Side-chain changes in a nanobody against a Lactobacillales minor capsid protein

Target, the minor capsid protein: MLKVDPKMLVDTIKYSEYQGTDDVYQEAKYAEPIIIDYVRIDRNQVFSRDATQTKVIAEAVIFCFASATDPLPEFKEQSLIIFDGKEYILQRVITNKEPFQNVIFNYELEVL

Starting binder, a nanobody (VHH): EVQLVESGGGLVQAGGSLRLSCVASGIDISRHFMAWYRQPPGNERDWVATIPYRFTMYADSVKGRFTVSRDNAKNTLYLQMNSLEPEDTATYYCWDMRSGIWGQGTLVTVSS

Predicted starting complex, target first:
Amino acid sequence: MLKVDPKMLVDTIKYSEYQGTDDVYQEAKYAEPIIIDYVRIDRNQVFSRDATQTKVIAEAVIFCFASATDPLPEFKEQSLIIFDGKEYILQRVITNKEPFQNVIFNYELEVL
Amino acid sequence: EVQLVESGGGLVQAGGSLRLSCVASGIDISRHFMAWYRQPPGNERDWVATIPYRFTMYADSVKGRFTVSRDNAKNTLYLQMNSLEPEDTATYYCWDMRSGIWGQGTLVTVSS
């Protein structure tokens, strides 16, 4: 069983789940923010590996671990992630699973 | 074809050291969660260490004795094992969490 040292998981984020677009104004709708504790924020930018152009594809990556992160929702792309006093849009959710069970080990959340 | 190939196993006396390598081909592992597992004779495969691309996590039984690292230029994962004990005798496997692919394993035997 994979283990994560809780002392590595010192960050907190807020998460507001994307709920679709307002029919009248074509604006995104979001659920009430929830506070998610015991995550790790890597604030280094992620760049595209496209040979033709270097492009920033994420400003940060948030690591959420099933064994420690509380709560651990089913993250939805286009949702808001809030930390450092700034709102980010969730671009991509990478799911990593345990090797011998079909259960989630962690998520990597790429945000812009 | 995607492959992970371990090497560096062998017979070593207690207190000795070995360095294991895991070379990936057909897949770029530079930003993957990679892990080392071991399977003692007649036992289940146990977690040893995990390396996300910027930090490491270890099982309690190996902390301070084992160091995981990677060389992204060579697409290679390493496990440096020091102060080996007979209880460390096992087949050691590397594993790519994102793809779910295992190596074939390399046998480490630690004699008294």

The site centres on target strands bearing Phe63, Phe65 and Phe105, with charged Asp42, Arg92, Glu108 and Glu110 nearby. Target loops add Val46 and Arg49, met by the binder's CDR1, and Leu2, Pro99 and Phe100, met by its framework. Numbering is sequential along each chain and follows no antibody scheme. All structures and binding effects here are computed, and none is measured.

1. S30W changes binder Ser30 in CDR1, which has no stable contact with the target. The candidate is predicted to bind better and becomes the running best. Trp30 lies against target Val46 and Arg49, and this added surface probably outweighs the loss of two binder contacts with target Glu108.

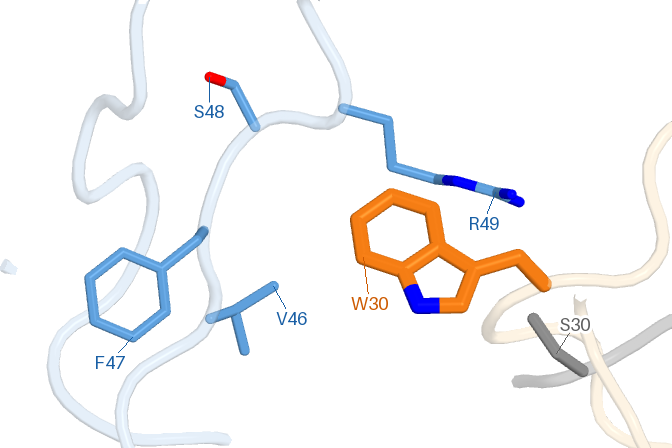
S30W beside target Val46 and Arg49, with the old side chain gray, the new one orange and target residues blue. Here and below, any dashes link polar atoms that lie close in one sampled model; a bond that most other predictions lack is treated as absent in the text.

2. R31V replaces a CDR1 arginine that touches target Val46 and pairs with Glu110, close to the like-charged Arg92. The predicted effect is neutral, and Arg31 stays. Val31 only grazes target Val46; losing an attraction and a repulsion together may even out.

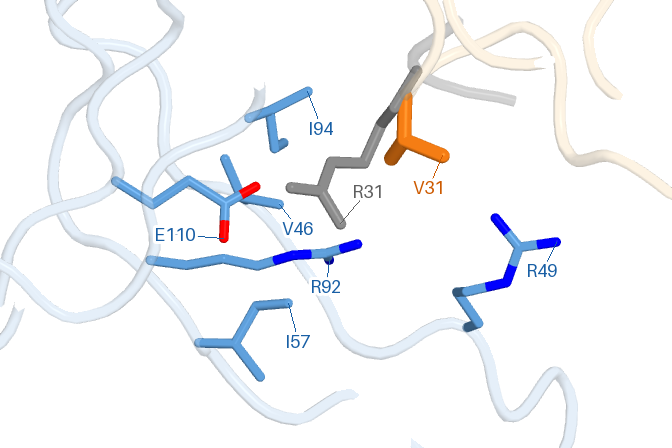
R31V with target Val46, Arg92 and Glu110.

3. D28T/W30S/M97R alters binder Asp28, salt-bridged to target Arg49; Trp30, on target Val46 and Arg49; and CDR3 Met97, on target Asn96 and Phe105. This candidate is predicted to bind far worse and is dropped. No reliable complex emerges, and the three changes cannot be judged separately.

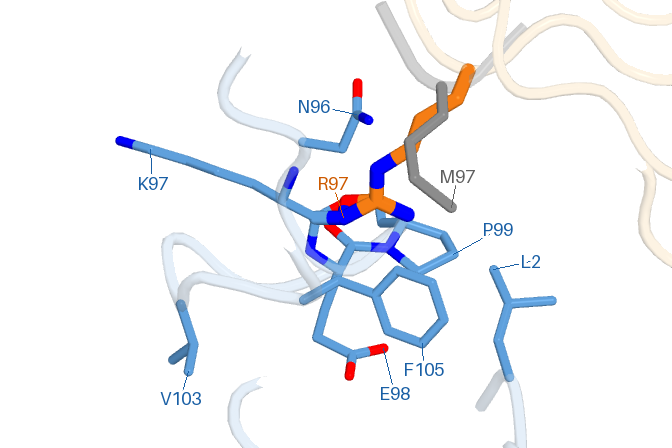
M97R with target Leu2, Asn96 and Phe105.

4. R31I/Y53H/F55A changes binder Arg31, the partner of target Glu110, and two CDR2 rings: Tyr53 brushes target Asp42 and Phe63, while Phe55 rests on target Met8, Arg40 and Phe63. The predicted effect is strongly negative. The pose is uncertain, so lost packing at position 55 is only one possible cause.

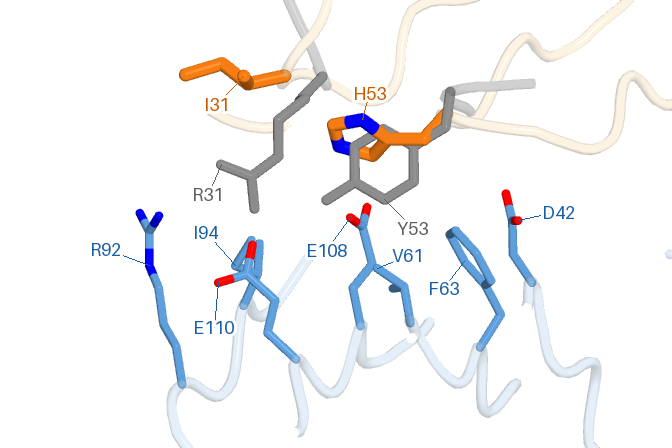
Y53H and R31I, overlaid on the earlier pose, near target Asp42, Phe63 and Glu110.

5. D28E/F55L/R98Y lengthens the acid paired with target Arg49, removes the ring on target Met8, Arg40 and Phe63, and replaces a CDR3 arginine near target Arg92. The combination is predicted to be very harmful. Position 28 stays acidic and 55 hydrophobic, yet the binder cannot be placed reliably, leaving the cause open.

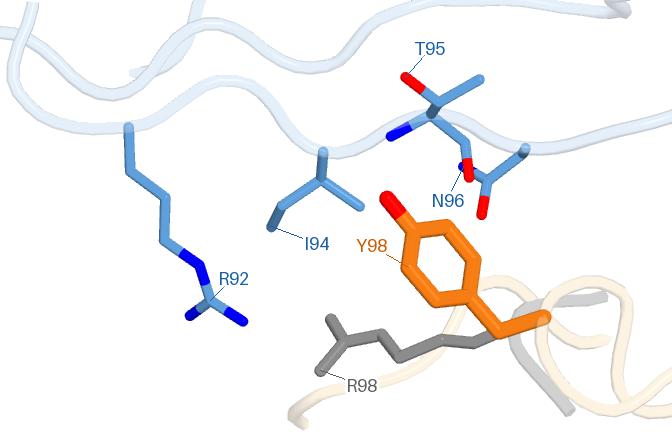
R98Y, overlaid on the earlier pose, near target Arg92 and Ile94.

6. D28P/R31K/F33H changes the CDR1 partners of target Arg49 and Glu110, along with binder Phe33, which meets target Phe63, Phe65, Phe105 and Asn106. The candidate is predicted to bind much worse. No dependable pose results; proline may distort the loop, or histidine may be too polar for the aromatic patch.

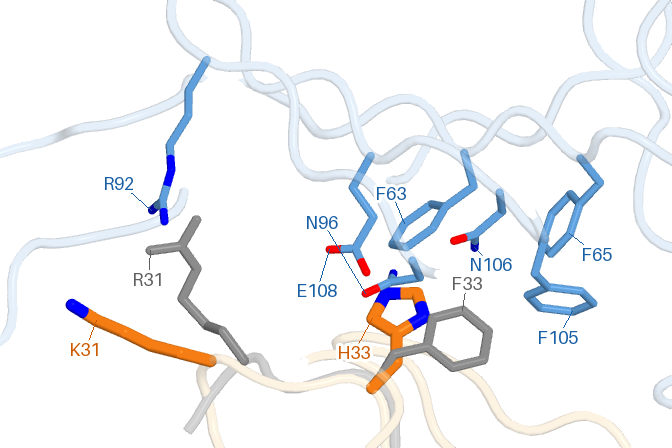
F33H and R31K, overlaid on the earlier pose, near target Phe63, Arg92 and Phe105.

7. R31S/R54L/F55H removes binder Arg31 from target Glu110, CDR2 Arg54 from target Asp42, Asn44 and the Gln45 backbone, and binder Phe55 from target Met8, Arg40 and Phe63. A large negative effect is predicted. Giving up two salt bridges and a hydrophobic ring may be too much, though no trustworthy structure confirms this.

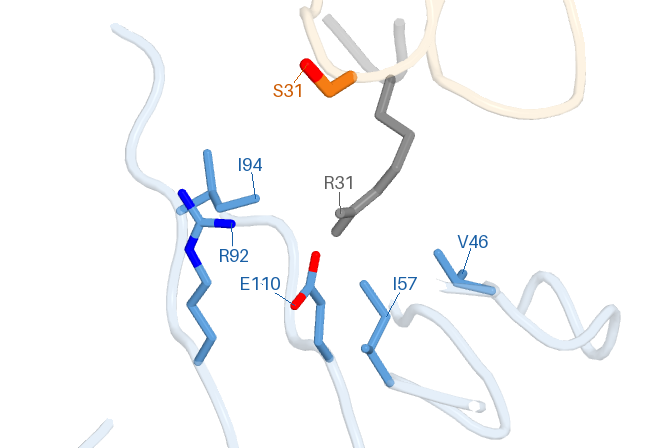
R31S, overlaid on the earlier pose, near target Val46 and Glu110.

8. D28F alone replaces the CDR1 acid that pairs with target Arg49. It is predicted to be harmful, so the running best still carries only S30W. The new contacts are uncertain, but a phenyl ring cannot form the salt bridge, which likely matters.

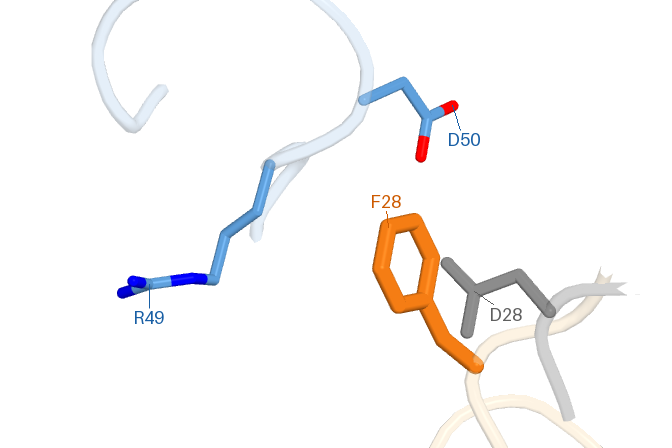
D28F beside target Arg49 and Asp50.

9. R54T shortens the CDR2 residue that pairs with target Asp42, touches Asn44 and hydrogen-bonds to the Gln45 backbone. The change is predicted to be helpful and is kept. Thr54 scarcely reaches target Asp42, but binder Phe33 and Arg98 regain their contacts with target Glu108. The smaller side chain perhaps lets the other loops settle.

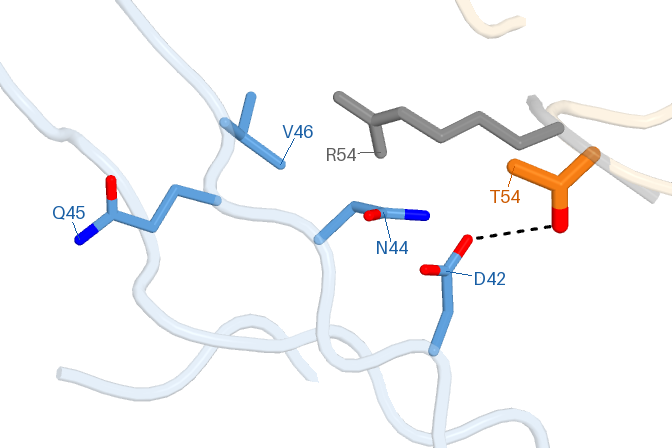
R54T with target Asp42, Asn44 and Gln45.

10. F33S removes the CDR1 ring now lying against target Phe63, Asn96, Phe105, Asn106 and Glu108. The predicted effect is negative, and the candidate is set aside. Ser33 hydrogen-bonds to target Glu108, apparently too little to repay the lost aromatic packing.

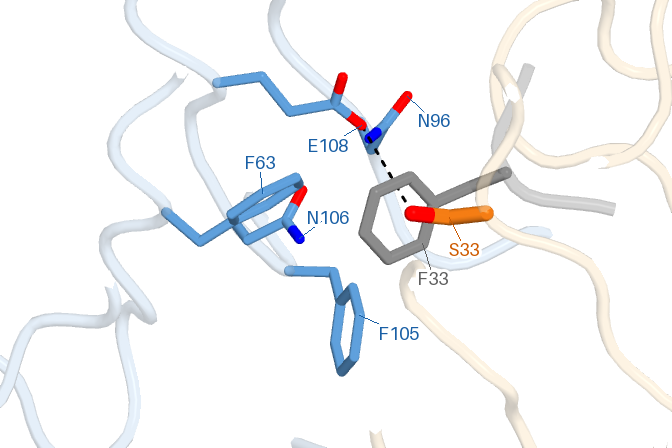
F33S with target Phe63, Phe105 and Glu108.

11. Y53Q/F55Q/M97L replaces binder Tyr53, which contacts target Phe63 and Glu108; Phe55, on target Met8, Arg40 and Phe63; and Met97, on target Leu2, Asn96 and Phe105. The candidate is predicted to bind far worse. Glutamines plausibly cover hydrophobic surface poorly, but no credible pose is found and no change is isolated.

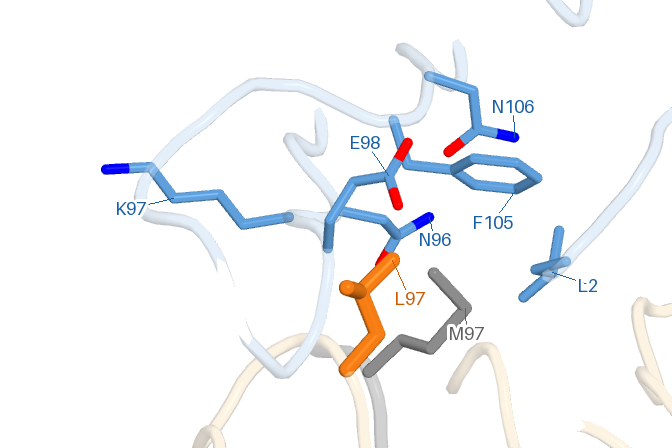
M97L, overlaid on the earlier pose, near target Leu2, Asn96 and Phe105.

12. D28Y exchanges the acid facing target Arg49 for tyrosine. This is predicted to be harmful, and Asp28 remains. Tyr28 leans on the arginine and hydrogen-bonds to its backbone, which seems a poor substitute for charge pairing.

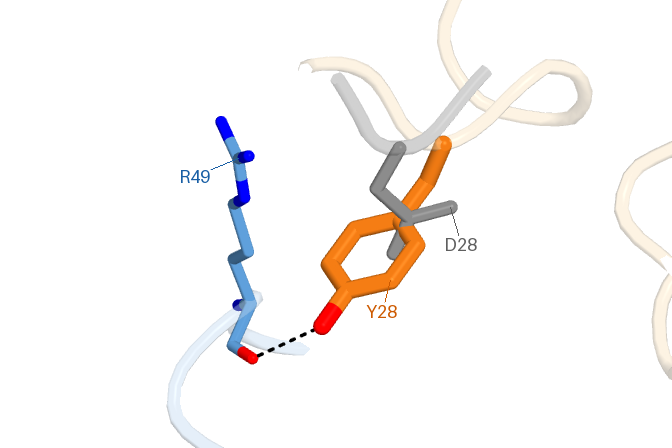
D28Y at target Arg49, with the old binder overlaid on the new pose.

13. F33S/P52Y/S99T takes the ring at position 33 off target Phe63, Phe105 and their neighbours, and changes CDR2 Pro52 and CDR3 Ser99, neither in lasting contact. The predicted effect is strongly positive, and all three enter the running best. Tyr52 covers target Phe63, Phe65 and Phe105, Ser33 hydrogen-bonds to target Glu108, and Thr99 finds no stable partner. Binder Tyr53 also gains target Asn44, Val46 and the Gln45 backbone. Since F33S alone is unfavourable, Tyr52 probably takes over the aromatic patch, with serine making room, although a contribution from Thr99 cannot be excluded.

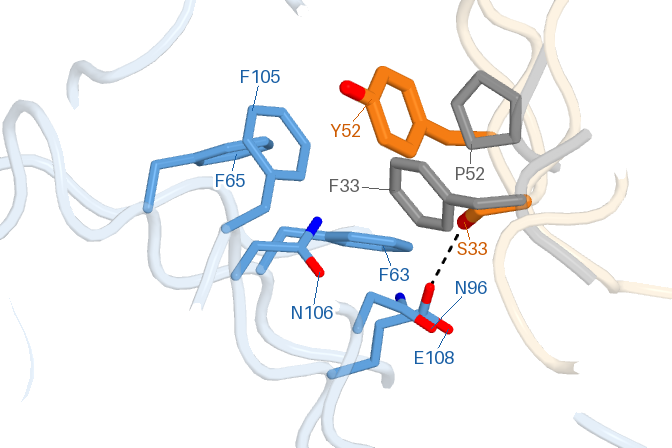
F33S and P52Y with target Phe63, Phe65, Phe105 and Glu108.

14. F55W enlarges the CDR2 ring on target Met8, Arg40 and Phe63. It is predicted to be harmless but no improvement, so Phe55 stays. Trp55 keeps those partners and adds target Phe65, a gain perhaps offset as binder Tyr52 loses target Phe105 and binder Tyr53 loses target Phe63.

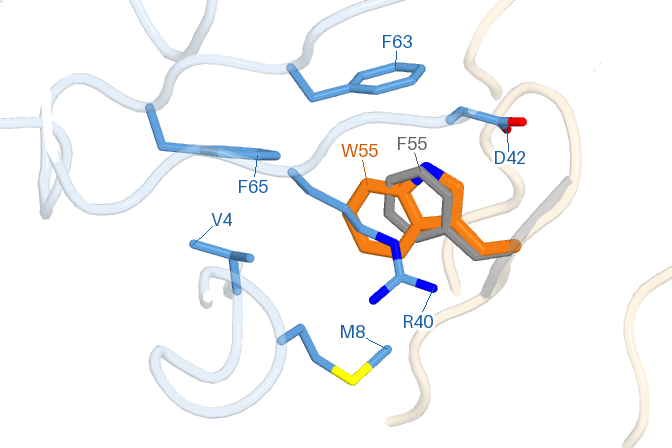
F55W with target Met8, Arg40, Phe63 and Phe65.

15. R98D reverses the charge of the CDR3 residue that pairs with target Glu108 near target Arg92. The candidate is predicted to bind worse and is discarded. Asp98 sits near that same glutamate, so repulsion likely replaces attraction.

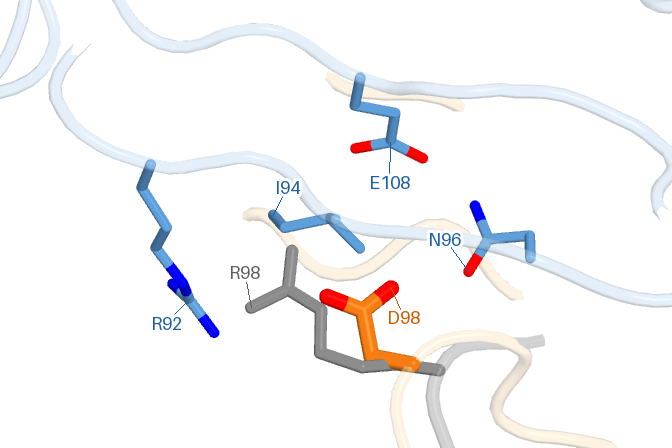
R98D with target Arg92 and Glu108.

16. D28Q substitutes a neutral amide for the acid bridged to target Arg49. The change is predicted to be very harmful. Gln28 holds no lasting contact, suggesting that polarity without negative charge is insufficient here.

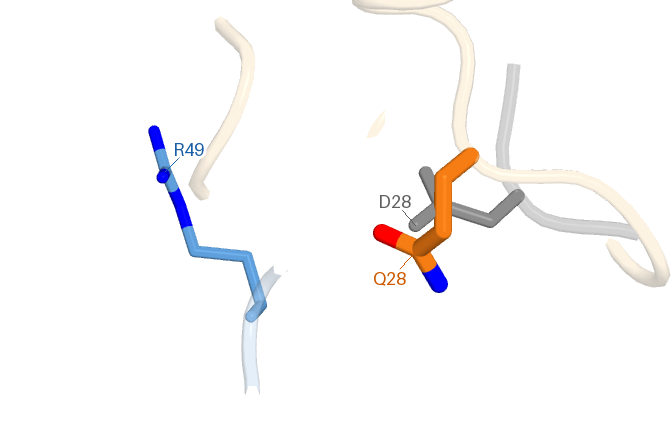
D28Q beside target Arg49.

17. S33L/Y52R/F55Y changes binder Ser33, hydrogen-bonded to target Glu108; Tyr52, on the target's aromatic patch; and Phe55, on target Met8, Arg40 and Phe63. Together their predicted effect is strongly negative. Leu33 meets target Asn96 and Phe105, and Tyr55 keeps the old ring's partners. Arg52 pairs with target Glu108 but leaves Phe65 and Phe105, while binder Tyr53 loses its backbone hydrogen bond. Reduced aromatic cover is a plausible cause, though it is not tested alone.

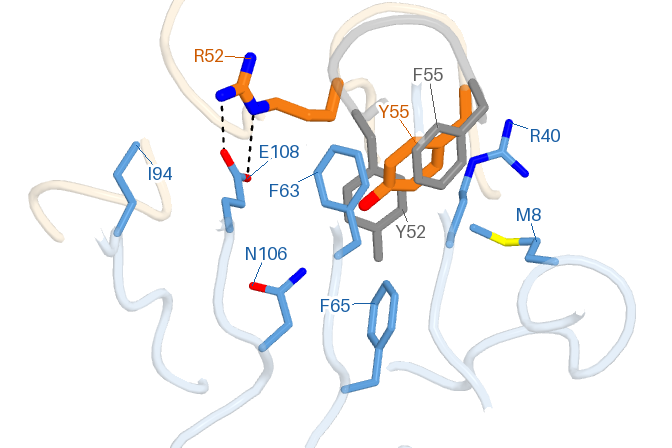
F55Y and Y52R with target Met8, Phe63, Phe65 and Glu108.

18. R98L removes the CDR3 charge lying near target Glu108 and Arg92. The candidate is predicted to bind about as well, and Arg98 is retained. Leu98 only skims target Ile94 and Asn96; relief from the target arginine's repulsion may balance the lost salt bridge.

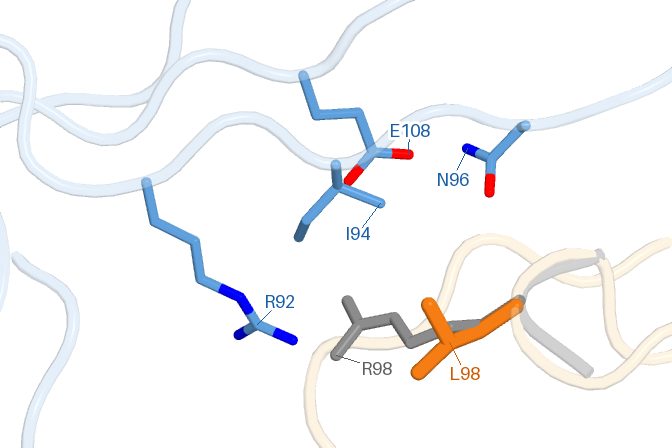
R98L with target Arg92, Ile94, Asn96 and Glu108.

19. M97D puts an acid where the CDR3 methionine meets target Leu2, Asn96 and Phe105. This candidate is predicted to bind far worse and is not kept. Asp97 retains target Asn96 and hydrogen-bonds to the target Lys97 backbone, but loses both hydrophobic partners. Placing a charge in this partly nonpolar spot is probably costly.

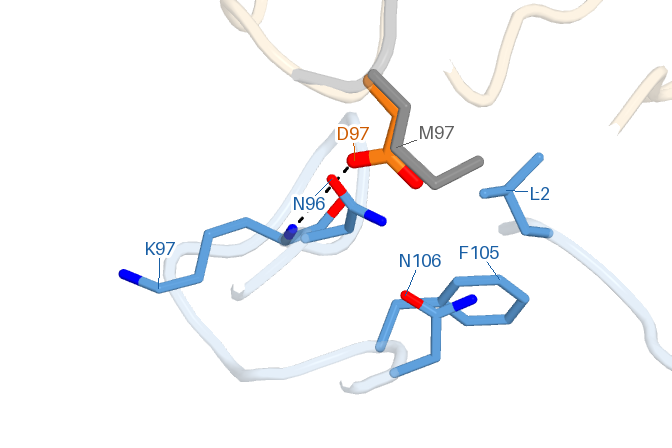
M97D with target Leu2, Asn96, Lys97 and Phe105.

The best design overall is candidate 13, which carries S30W/F33S/P52Y/R54T/S99T and is predicted, with a confidently modelled interface, to bind far better than the start.

Final sequence: EVQLVESGGGLVQAGGSLRLSCVASGIDIWRHSMAWYRQPPGNERDWVATIYYTFTMYADSVKGRFTVSRDNAKNTLYLQMNSLEPEDTATYYCWDMRTGIWGQGTLVTVSS

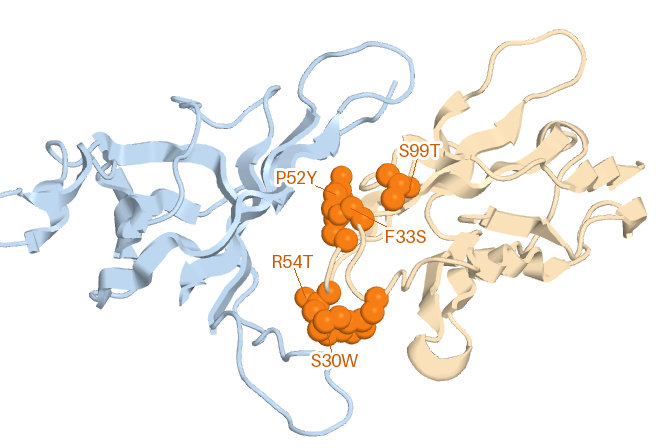
The final complex, with the target pale blue, the binder pale orange and side chains differing from the start as orange spheres.

The predictions favour a binder that covers target Phe63, Phe65 and Phe105 with an aromatic ring, best supplied here by Tyr52 alongside a small, polar Ser33 facing target Glu108. They also favour Asp28 and Trp30 at target Arg49, threonine over arginine at position 54 beside target Asp42, and hydrophobic Met97 against target Leu2 and Phe105. Position 55 accepts phenylalanine or tryptophan. In the final model, binder Tyr53 lines target Asn44 to Val46, and framework Tyr37, Arg45, Trp47 and Trp102, never varied, together hold target Leu2, Pro99 and Phe100.

Binder positions 31 and 98, which face mixed charges, each tolerate a neutral replacement. The predictions argue against losing the acid at 28, placing one at 97 or 98, or removing the ring at 33 without another to cover the patch. Every candidate lacking a large aromatic at 55 is also predicted to bind far worse, though each carries other changes too.